User: Here is the target, a SWIM zinc finger family protein from Methanogenium: MGERDAEEVIAEVCRLYGEKGEKAVRAARNGHVIQYHDFCVVIGTTDTYVVDEGFCTCGDFMYRESQCWHILAFRTAKALGMIVQRDEWYMDLL

And the starting design, a 68-residue minibinder: NALRMRQIRMIRLFLKKYKKGIMSADETVAAMRAFFKHKGINVSDATIKEIMKSDSDEEMERKTQPVL

Backbone model:
């Protein structure tokens, strides 16, 4: 992805989602969205959360039924090509 | 199919966290309820707790398939 295209994605995410968007972009750029063989995870402030097709294991998603910043981080990292690939099984690290 | 396999994999994740003590029984019920709700699958807490009693992946899959 070209630098101009990435900047356009970042600007749009921040415009649409405000503070959540800024968190999501930061997580994506810092390599906090990680694809294992079995799961994709987002490193949060206090824990690591699994994201899958608009689902997230965090409390915000489970109790508020709204898009948490972890789901947005996954979408942002995917759009930017910044998902970190790990040649490991997440299940094995538990 | 591929959708069902991913759903089974997520249930296996919740159960592993529960069996290892990473998640409590109450947290596991809440997570599985939220996951099934997200997929549009109606399930009782009693059914979730029955799945949580599984001692093997085969038993878990056998108990989960009818719900899916």
């Amino acid at each position: 992805m070209g630098e101009r295209d990435a900047e356009e994605v970042i600007a749009e995410v921040c415009r649409l989602y405000g503070e959540k968007g800024e968190k999501a972009v930061r997580a994506a750029r810092n390599g906090h969205v990680i694809q294992y063989h079995d799961f994709c995870v987002v490193i949060g402030t206090t824990d690591t959360y699994v994201v899958d097709e608009g689902f997230c294991t965090c409390g915000d998603f489970m109790y508020r039924e709204s898009q948490c910043w972890h789901i947005l981080a996954f979408r942002t990292a995917k759009a930017l090509g910044m998902i970190v690939q790990r040649d490991e099984w997440y299940m094995d690290l538990l | 199919n591929a959708l069902r396999m991913r759903q089974i994999r997520m249930i296996r994740l919740f159960l592993k966290k529960y069996k290892k003590g990473i998640m409590s029984a109450d947290e596991t019920v809440a997570a599985m309820r939220a996951f099934f709700k997200h997929k549009g699958i109606n399930v009782s807490d009693a059914t979730i707790k029955e799945i949580m009693k599984s001692d093997s992946d085969e038993e878990m899959e056998r108990k989960t398939q009818p719900v899916l």

Where do they meet?

Expert: Binder helix 1 lies across the target's hydrophobic F39, V50, Y90, M91 and L94. Helix 2 covers target F55 and M62, and both helices reach the acidic loop carrying target D52 and E53. All structures here, and all verdicts on whether binding improves, weakens or holds, are computed rather than measured.

User: What does R9W do to the binder?

Expert: R9, in helix 1, hydrogen-bonds to the backbone of target D38 and rests against D38 and F39. The edit is predicted to be harmful. W9 finds no stable partner and the binder shifts, perhaps because the ring is too bulky here. The start remains the working design, which only a higher-ranked mutant replaces.

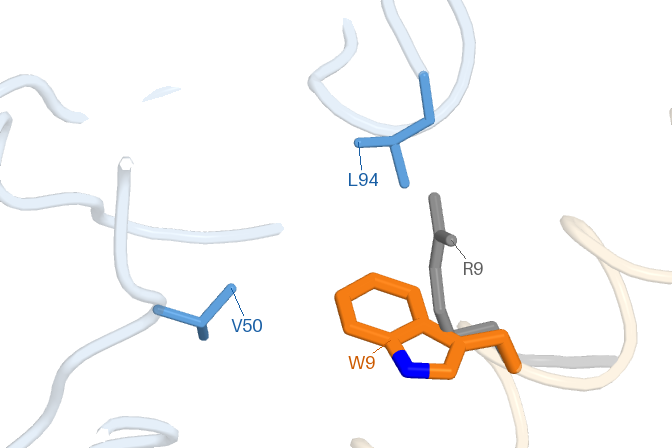
R9W near target V50 and L94, with the old binder overlaid on the new pose, the old side chain gray, the new one orange and target residues blue. These views use one predicted model apiece and draw its polar contacts as dashes; a bond that most other predictions lack is treated as absent in the text.

User: And L13E?

Expert: L13, also in helix 1, nestles among target F39, V50, Y90 and M91. Predicted affinity falls sharply. The mutant cannot be placed reliably on the target, probably because burying a charge among hydrophobic groups is costly.

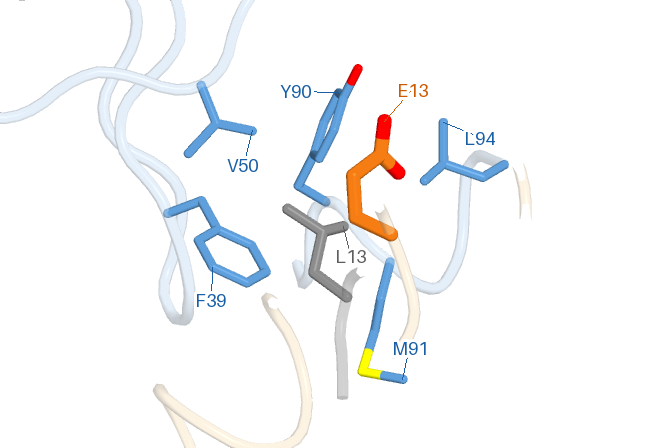
L13E with target F39, V50, Y90, M91 and L94.

User: What about L3Y+L13V?

Expert: L3, early in helix 1, only grazes target E53, while L13 fills the hydrophobic patch. This mutant scores far below the working design. Y3 makes no lasting contact, and V13 reaches only target M91 and L94, while binder K17 moves to target D47 and T48. Valine may be too short, though the two edits' effects cannot be separated.

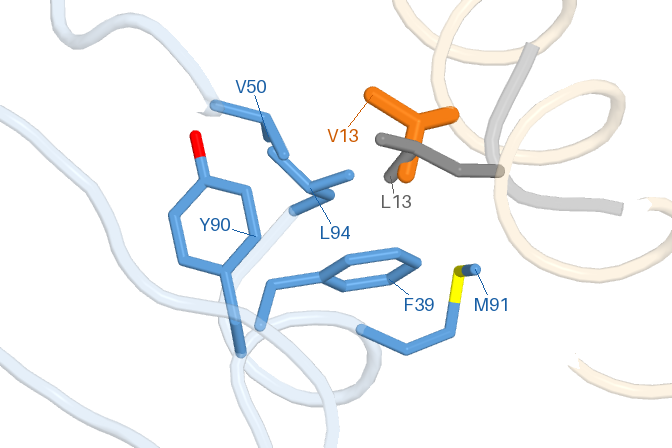
L13V with target F39, V50, Y90, M91 and L94.

User: How does L13W fare in that patch?

Expert: It is predicted to be very harmful, and no dependable bound arrangement emerges. Tryptophan is hydrophobic but much larger than leucine, so fit seems to matter too.

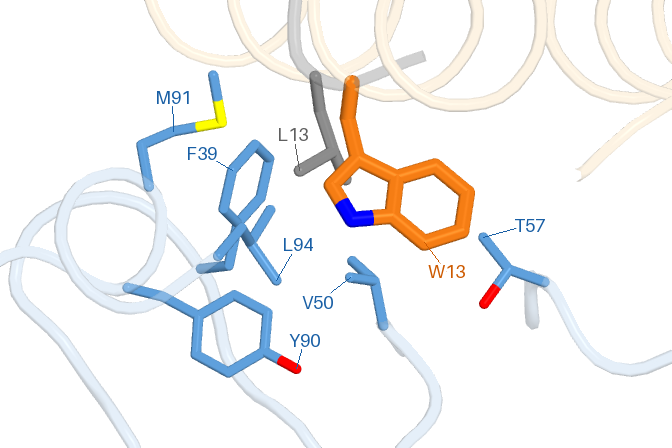
L13W with target F39, V50, T57, Y90, M91 and L94.

User: What happens with K16R+H38S?

Expert: K16 in helix 1 touches target M91 and L94, hydrogen-bonding to M91's backbone. H38 in helix 2 bonds to target E53's backbone and lies against G54 and F55. The pair is predicted to be harmless, but is not carried forward. R16 keeps target M91 and S38 keeps F55, suggesting that the lost hydrogen bonds are dispensable.

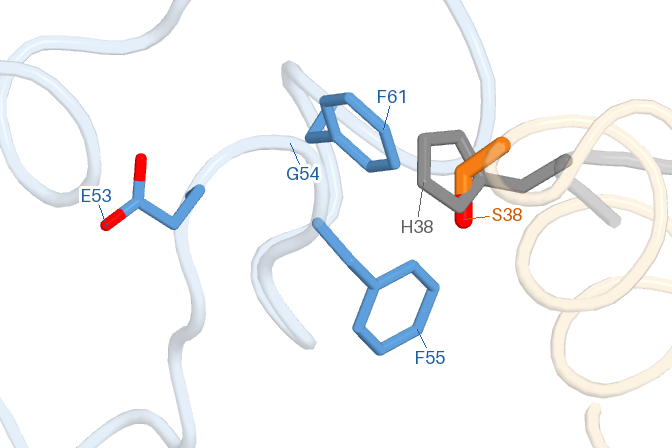
H38S with target E53, G54, F55 and F61.

User: And F35Y?

Expert: F35, in helix 2, sits against target F55. Predicted affinity rises, and this mutant becomes the working design. Y35 preserves the aromatic contact, and binder A34 now meets F55 too. The added hydroxyl has no evident target partner, so the benefit may come from how the helix settles.

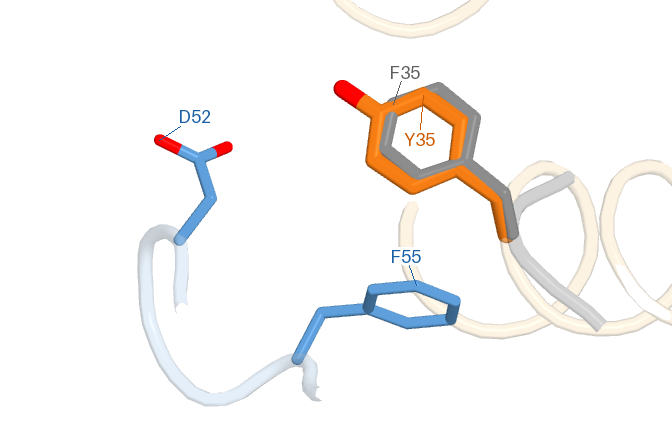
F35Y with target D52 and F55.

User: What does R6N do?

Expert: In the working design, R6 on helix 1 forms salt bridges with target D52 and E53. The mutant scores far lower. N6 has no steady partner, and binder R9 loses its bond to target D38. A short, neutral side chain probably cannot engage the acidic loop.

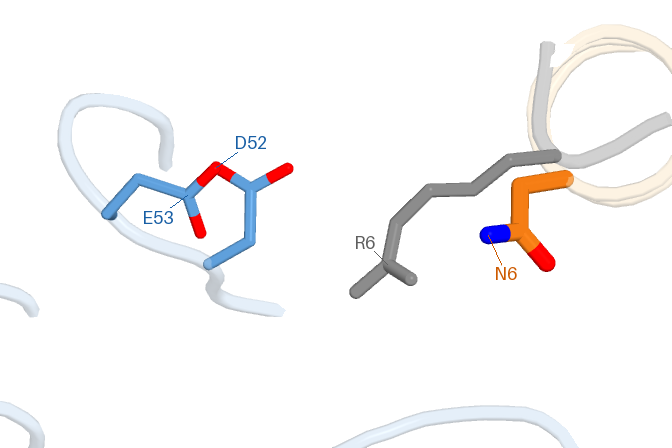
R6N with target D52 and E53.

User: How about K16E?

Expert: K16 lies along target M91 and L94 and bonds to M91's backbone. The edit is predicted to be harmful. E16 touches both without that bond, while binder R12 and K20 lose their packing against M91 and L94, respectively. Since arginine is tolerated without the bond, negative charge is the likelier problem.

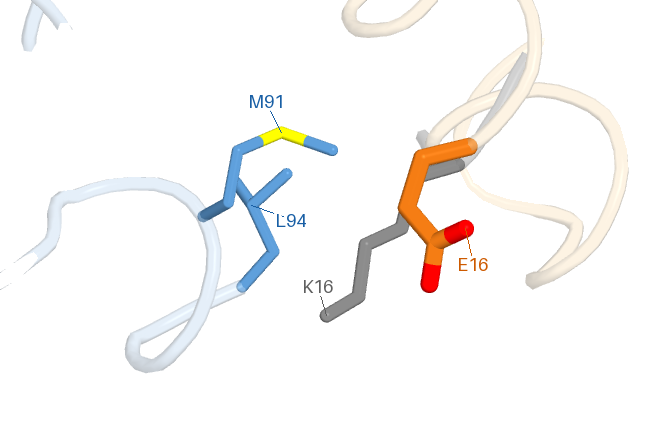
K16E with target M91 and L94.

User: And K39N?

Expert: Binder K39, in helix 2, forms a salt bridge with target E53. Predicted affinity falls. N39 holds no contact, and binder R6 also lets go of E53, suggesting that the two positive residues secure this loop together.

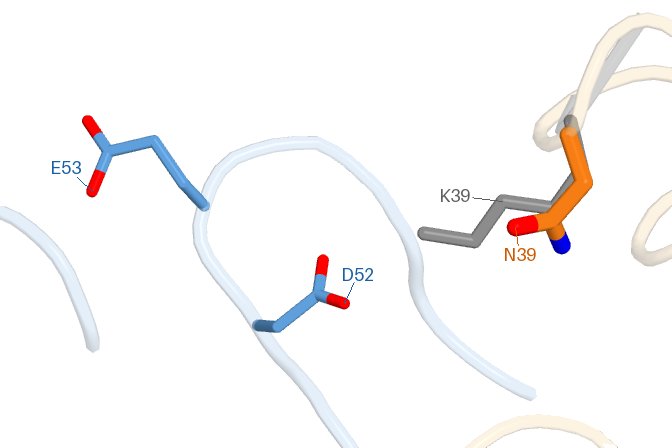
K39N with target D52 and E53.

User: What about R6E, replacing the arginine that pairs with target D52 and E53?

Expert: It scores below the working design. E6 sits near target D52, where like charges presumably repel. The contacts do not explain why asparagine costs more than reversing the charge.

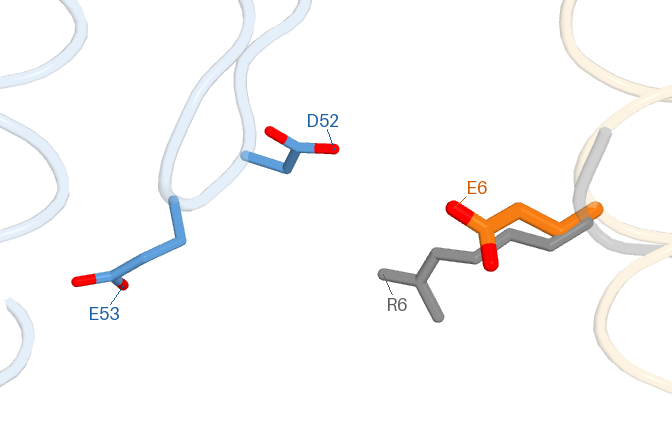
R6E with target D52 and E53.

User: R9 touches target D38 and F39. What does R9K do?

Expert: Predicted affinity is about unchanged, so R9 stays. K9 reproduces both contacts and the backbone hydrogen bond, as might be expected of another long, flexible donor.

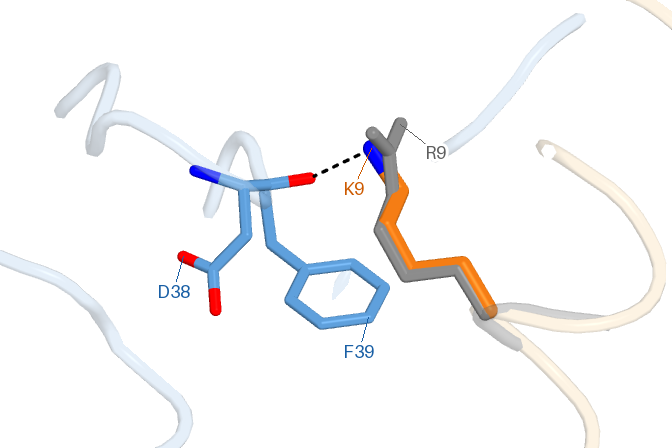
R9K with target D38 and F39.

User: And M23W?

Expert: M23 sits in a binder loop with no consistent target contact. The edit is predicted to be helpful and joins F35Y in the working design. W23 reaches target T57, which binder F14 gives up, while binder I22 gains target L94 and binder H38 gains target F61. The broad ring plausibly extends the interface.

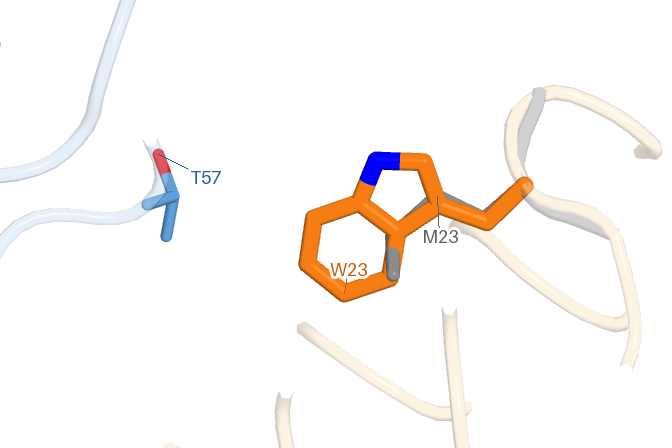
M23W with target T57.

User: How does A34R fare?

Expert: A34, in helix 2, touches target M62. The mutant scores level with the working design and is not kept. R34 spreads over target F55, F61 and M62, but binder K37 and H38 lose packing against target E65 and F61, respectively. Gains and losses may cancel.

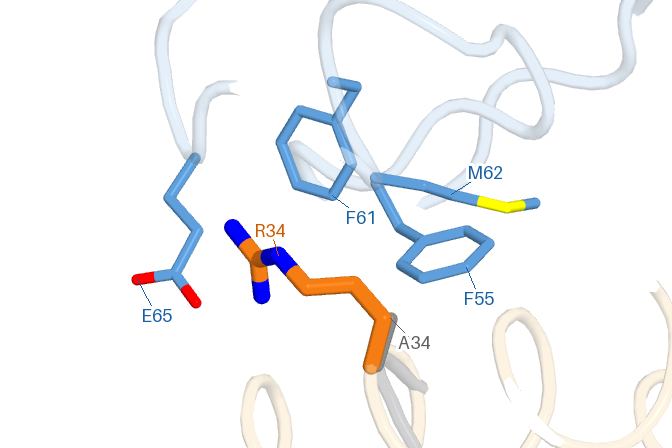
A34R with target F55, F61, M62 and E65.

User: What about K17W?

Expert: K17, in helix 1, now only brushes target Y90 and L94. Predicted affinity falls. W17 contacts target V50, T57 and L94, but binder L13 loses target Y90 and binder I22 loses L94. The ring may disturb more useful packing than it adds.

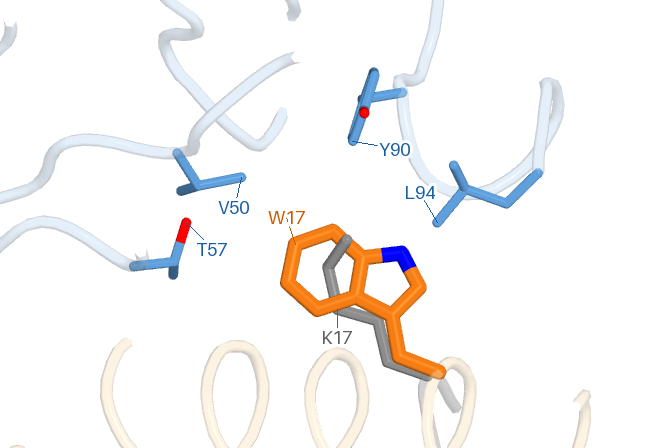
K17W with target V50, T57, Y90 and L94.

User: And F14L+K37H?

Expert: F14 in helix 1 leans on target F55, and K37 in helix 2 forms a salt bridge with target E65. This mutant scores above the working design and replaces it. L14 just skims target T57, and H37 touches E65 without the bridge. Binder M10 trades target V50 for F55, and binder L13 gains target L94. Helix 1 may sit better, but neither edit can be credited alone.

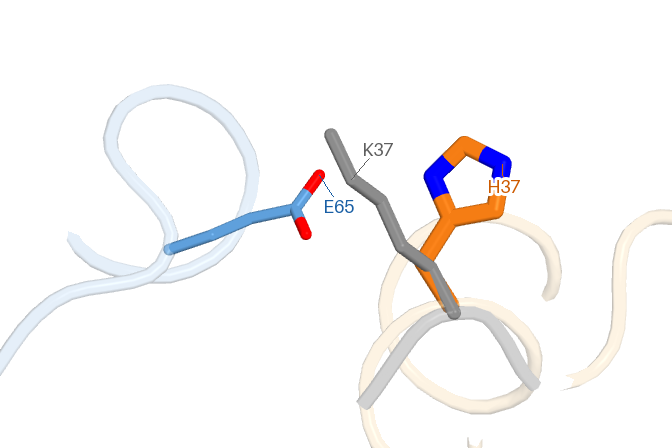
K37H with target E65.

User: What does H38S+P66A do?

Expert: H38 still meets target E53, G54 and F55, while P66, in helix 4, has no regular target partner. Together they are predicted to be harmless, and neither is adopted. S38 only grazes target G54, F55 and F61, and A66 stays unengaged. Binder R6 also loses its salt bridges, so the contacts do not readily explain the tolerance.

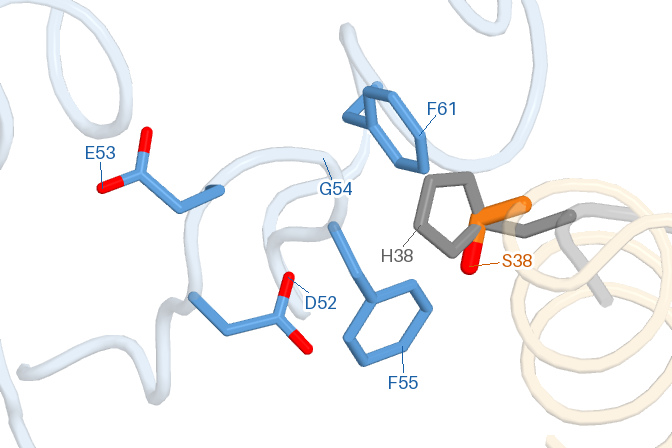
H38S with target D52, E53, G54, F55 and F61.

User: How about L14Y+K20Y?

Expert: L14 skims target T57, and K20, further along helix 1, bonds to target L94's backbone. Predicted affinity falls steeply. Y14 presses against T57, Y20 hardly reaches L94, and the binder shifts, losing R6's salt bridges. Crowding at binder position 14 or the lost bond at 20 could be responsible.

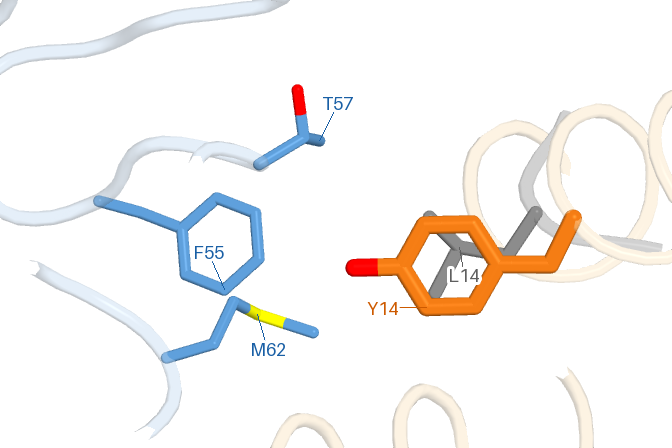
L14Y with target F55, T57 and M62.

User: And L14A, at that same light contact with target T57?

Expert: It is predicted to be very harmful. A14 makes no persistent contact, and binder R6 again loses its salt bridges. Leucine may support neighboring side chains or the binder's fold, despite touching little of the target.

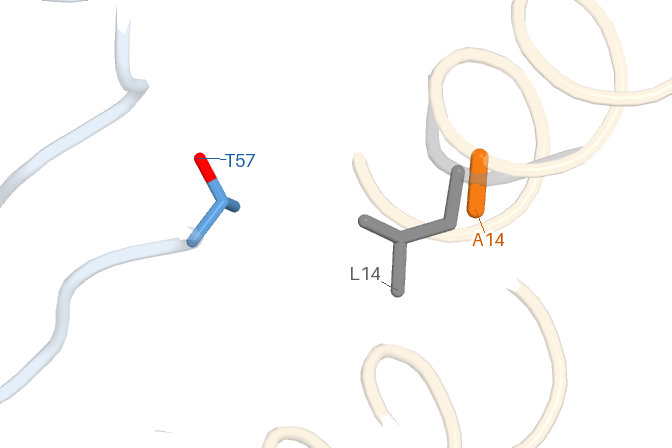
L14A with target T57.

User: What does R9I do?

Expert: R9 still lies against target D38 and F39, bonding to D38's backbone. Predicted affinity holds about steady, and R9 stays. I9 keeps only the F39 contact, which suggests that this packing matters more than the charge or hydrogen bond.

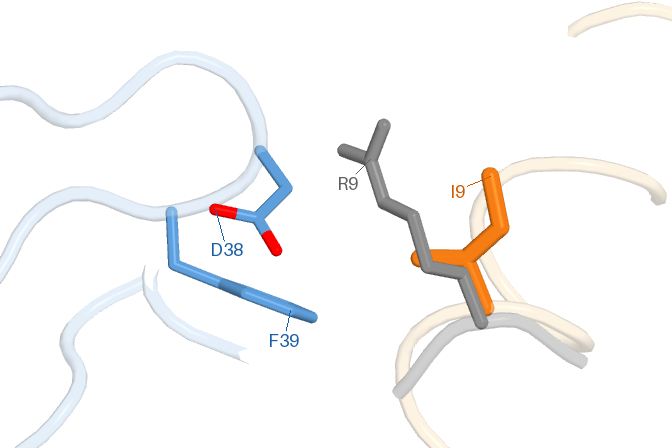
R9I with target D38 and F39.

User: Which design is best overall?

Expert: The one carrying F14L+M23W+F35Y+K37H. It scores far above the start, with a confidently predicted interface: NALRMRQIRMIRLLLKKYKKGIWSADETVAAMRAYFHHKGINVSDATIKEIMKSDSDEEMERKTQPVL

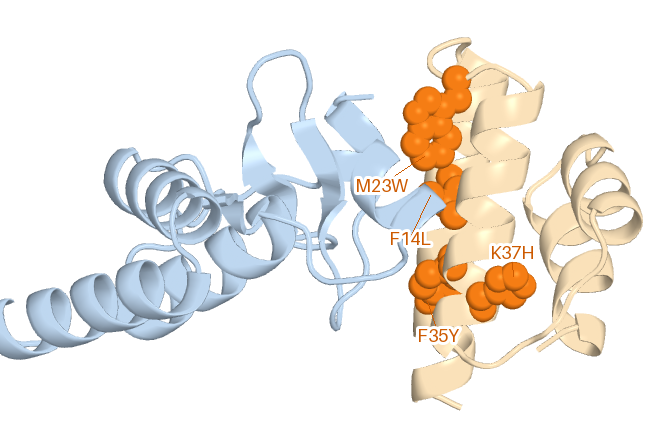
The final complex, with the target pale blue, the binder pale orange and side chains that differ from the start as orange spheres.

User: So what does this target want from a binder?

Expert: The predictions favor a closely fitted hydrophobic center, with binder L13 among target F39, V50, Y90, M91 and L94, and binder M10 alongside. They favor long, positive side chains at binder positions 6 and 39 facing the acidic loop, and lysine or arginine at 16. Tyrosine at 35 suits target F55, and tryptophan at 23 suits target T57 and M62. Leucine at 14 and histidine at 37 are favored as a pair.

Elsewhere in the binder, position 9 accepts arginine, lysine or isoleucine, and 34 and 38 tolerate some change. The predictions argue against acidic residues at 6, 13 or 16, asparagine at 6 or 39, alanine at 14, and tryptophan at 9, 13 or 17.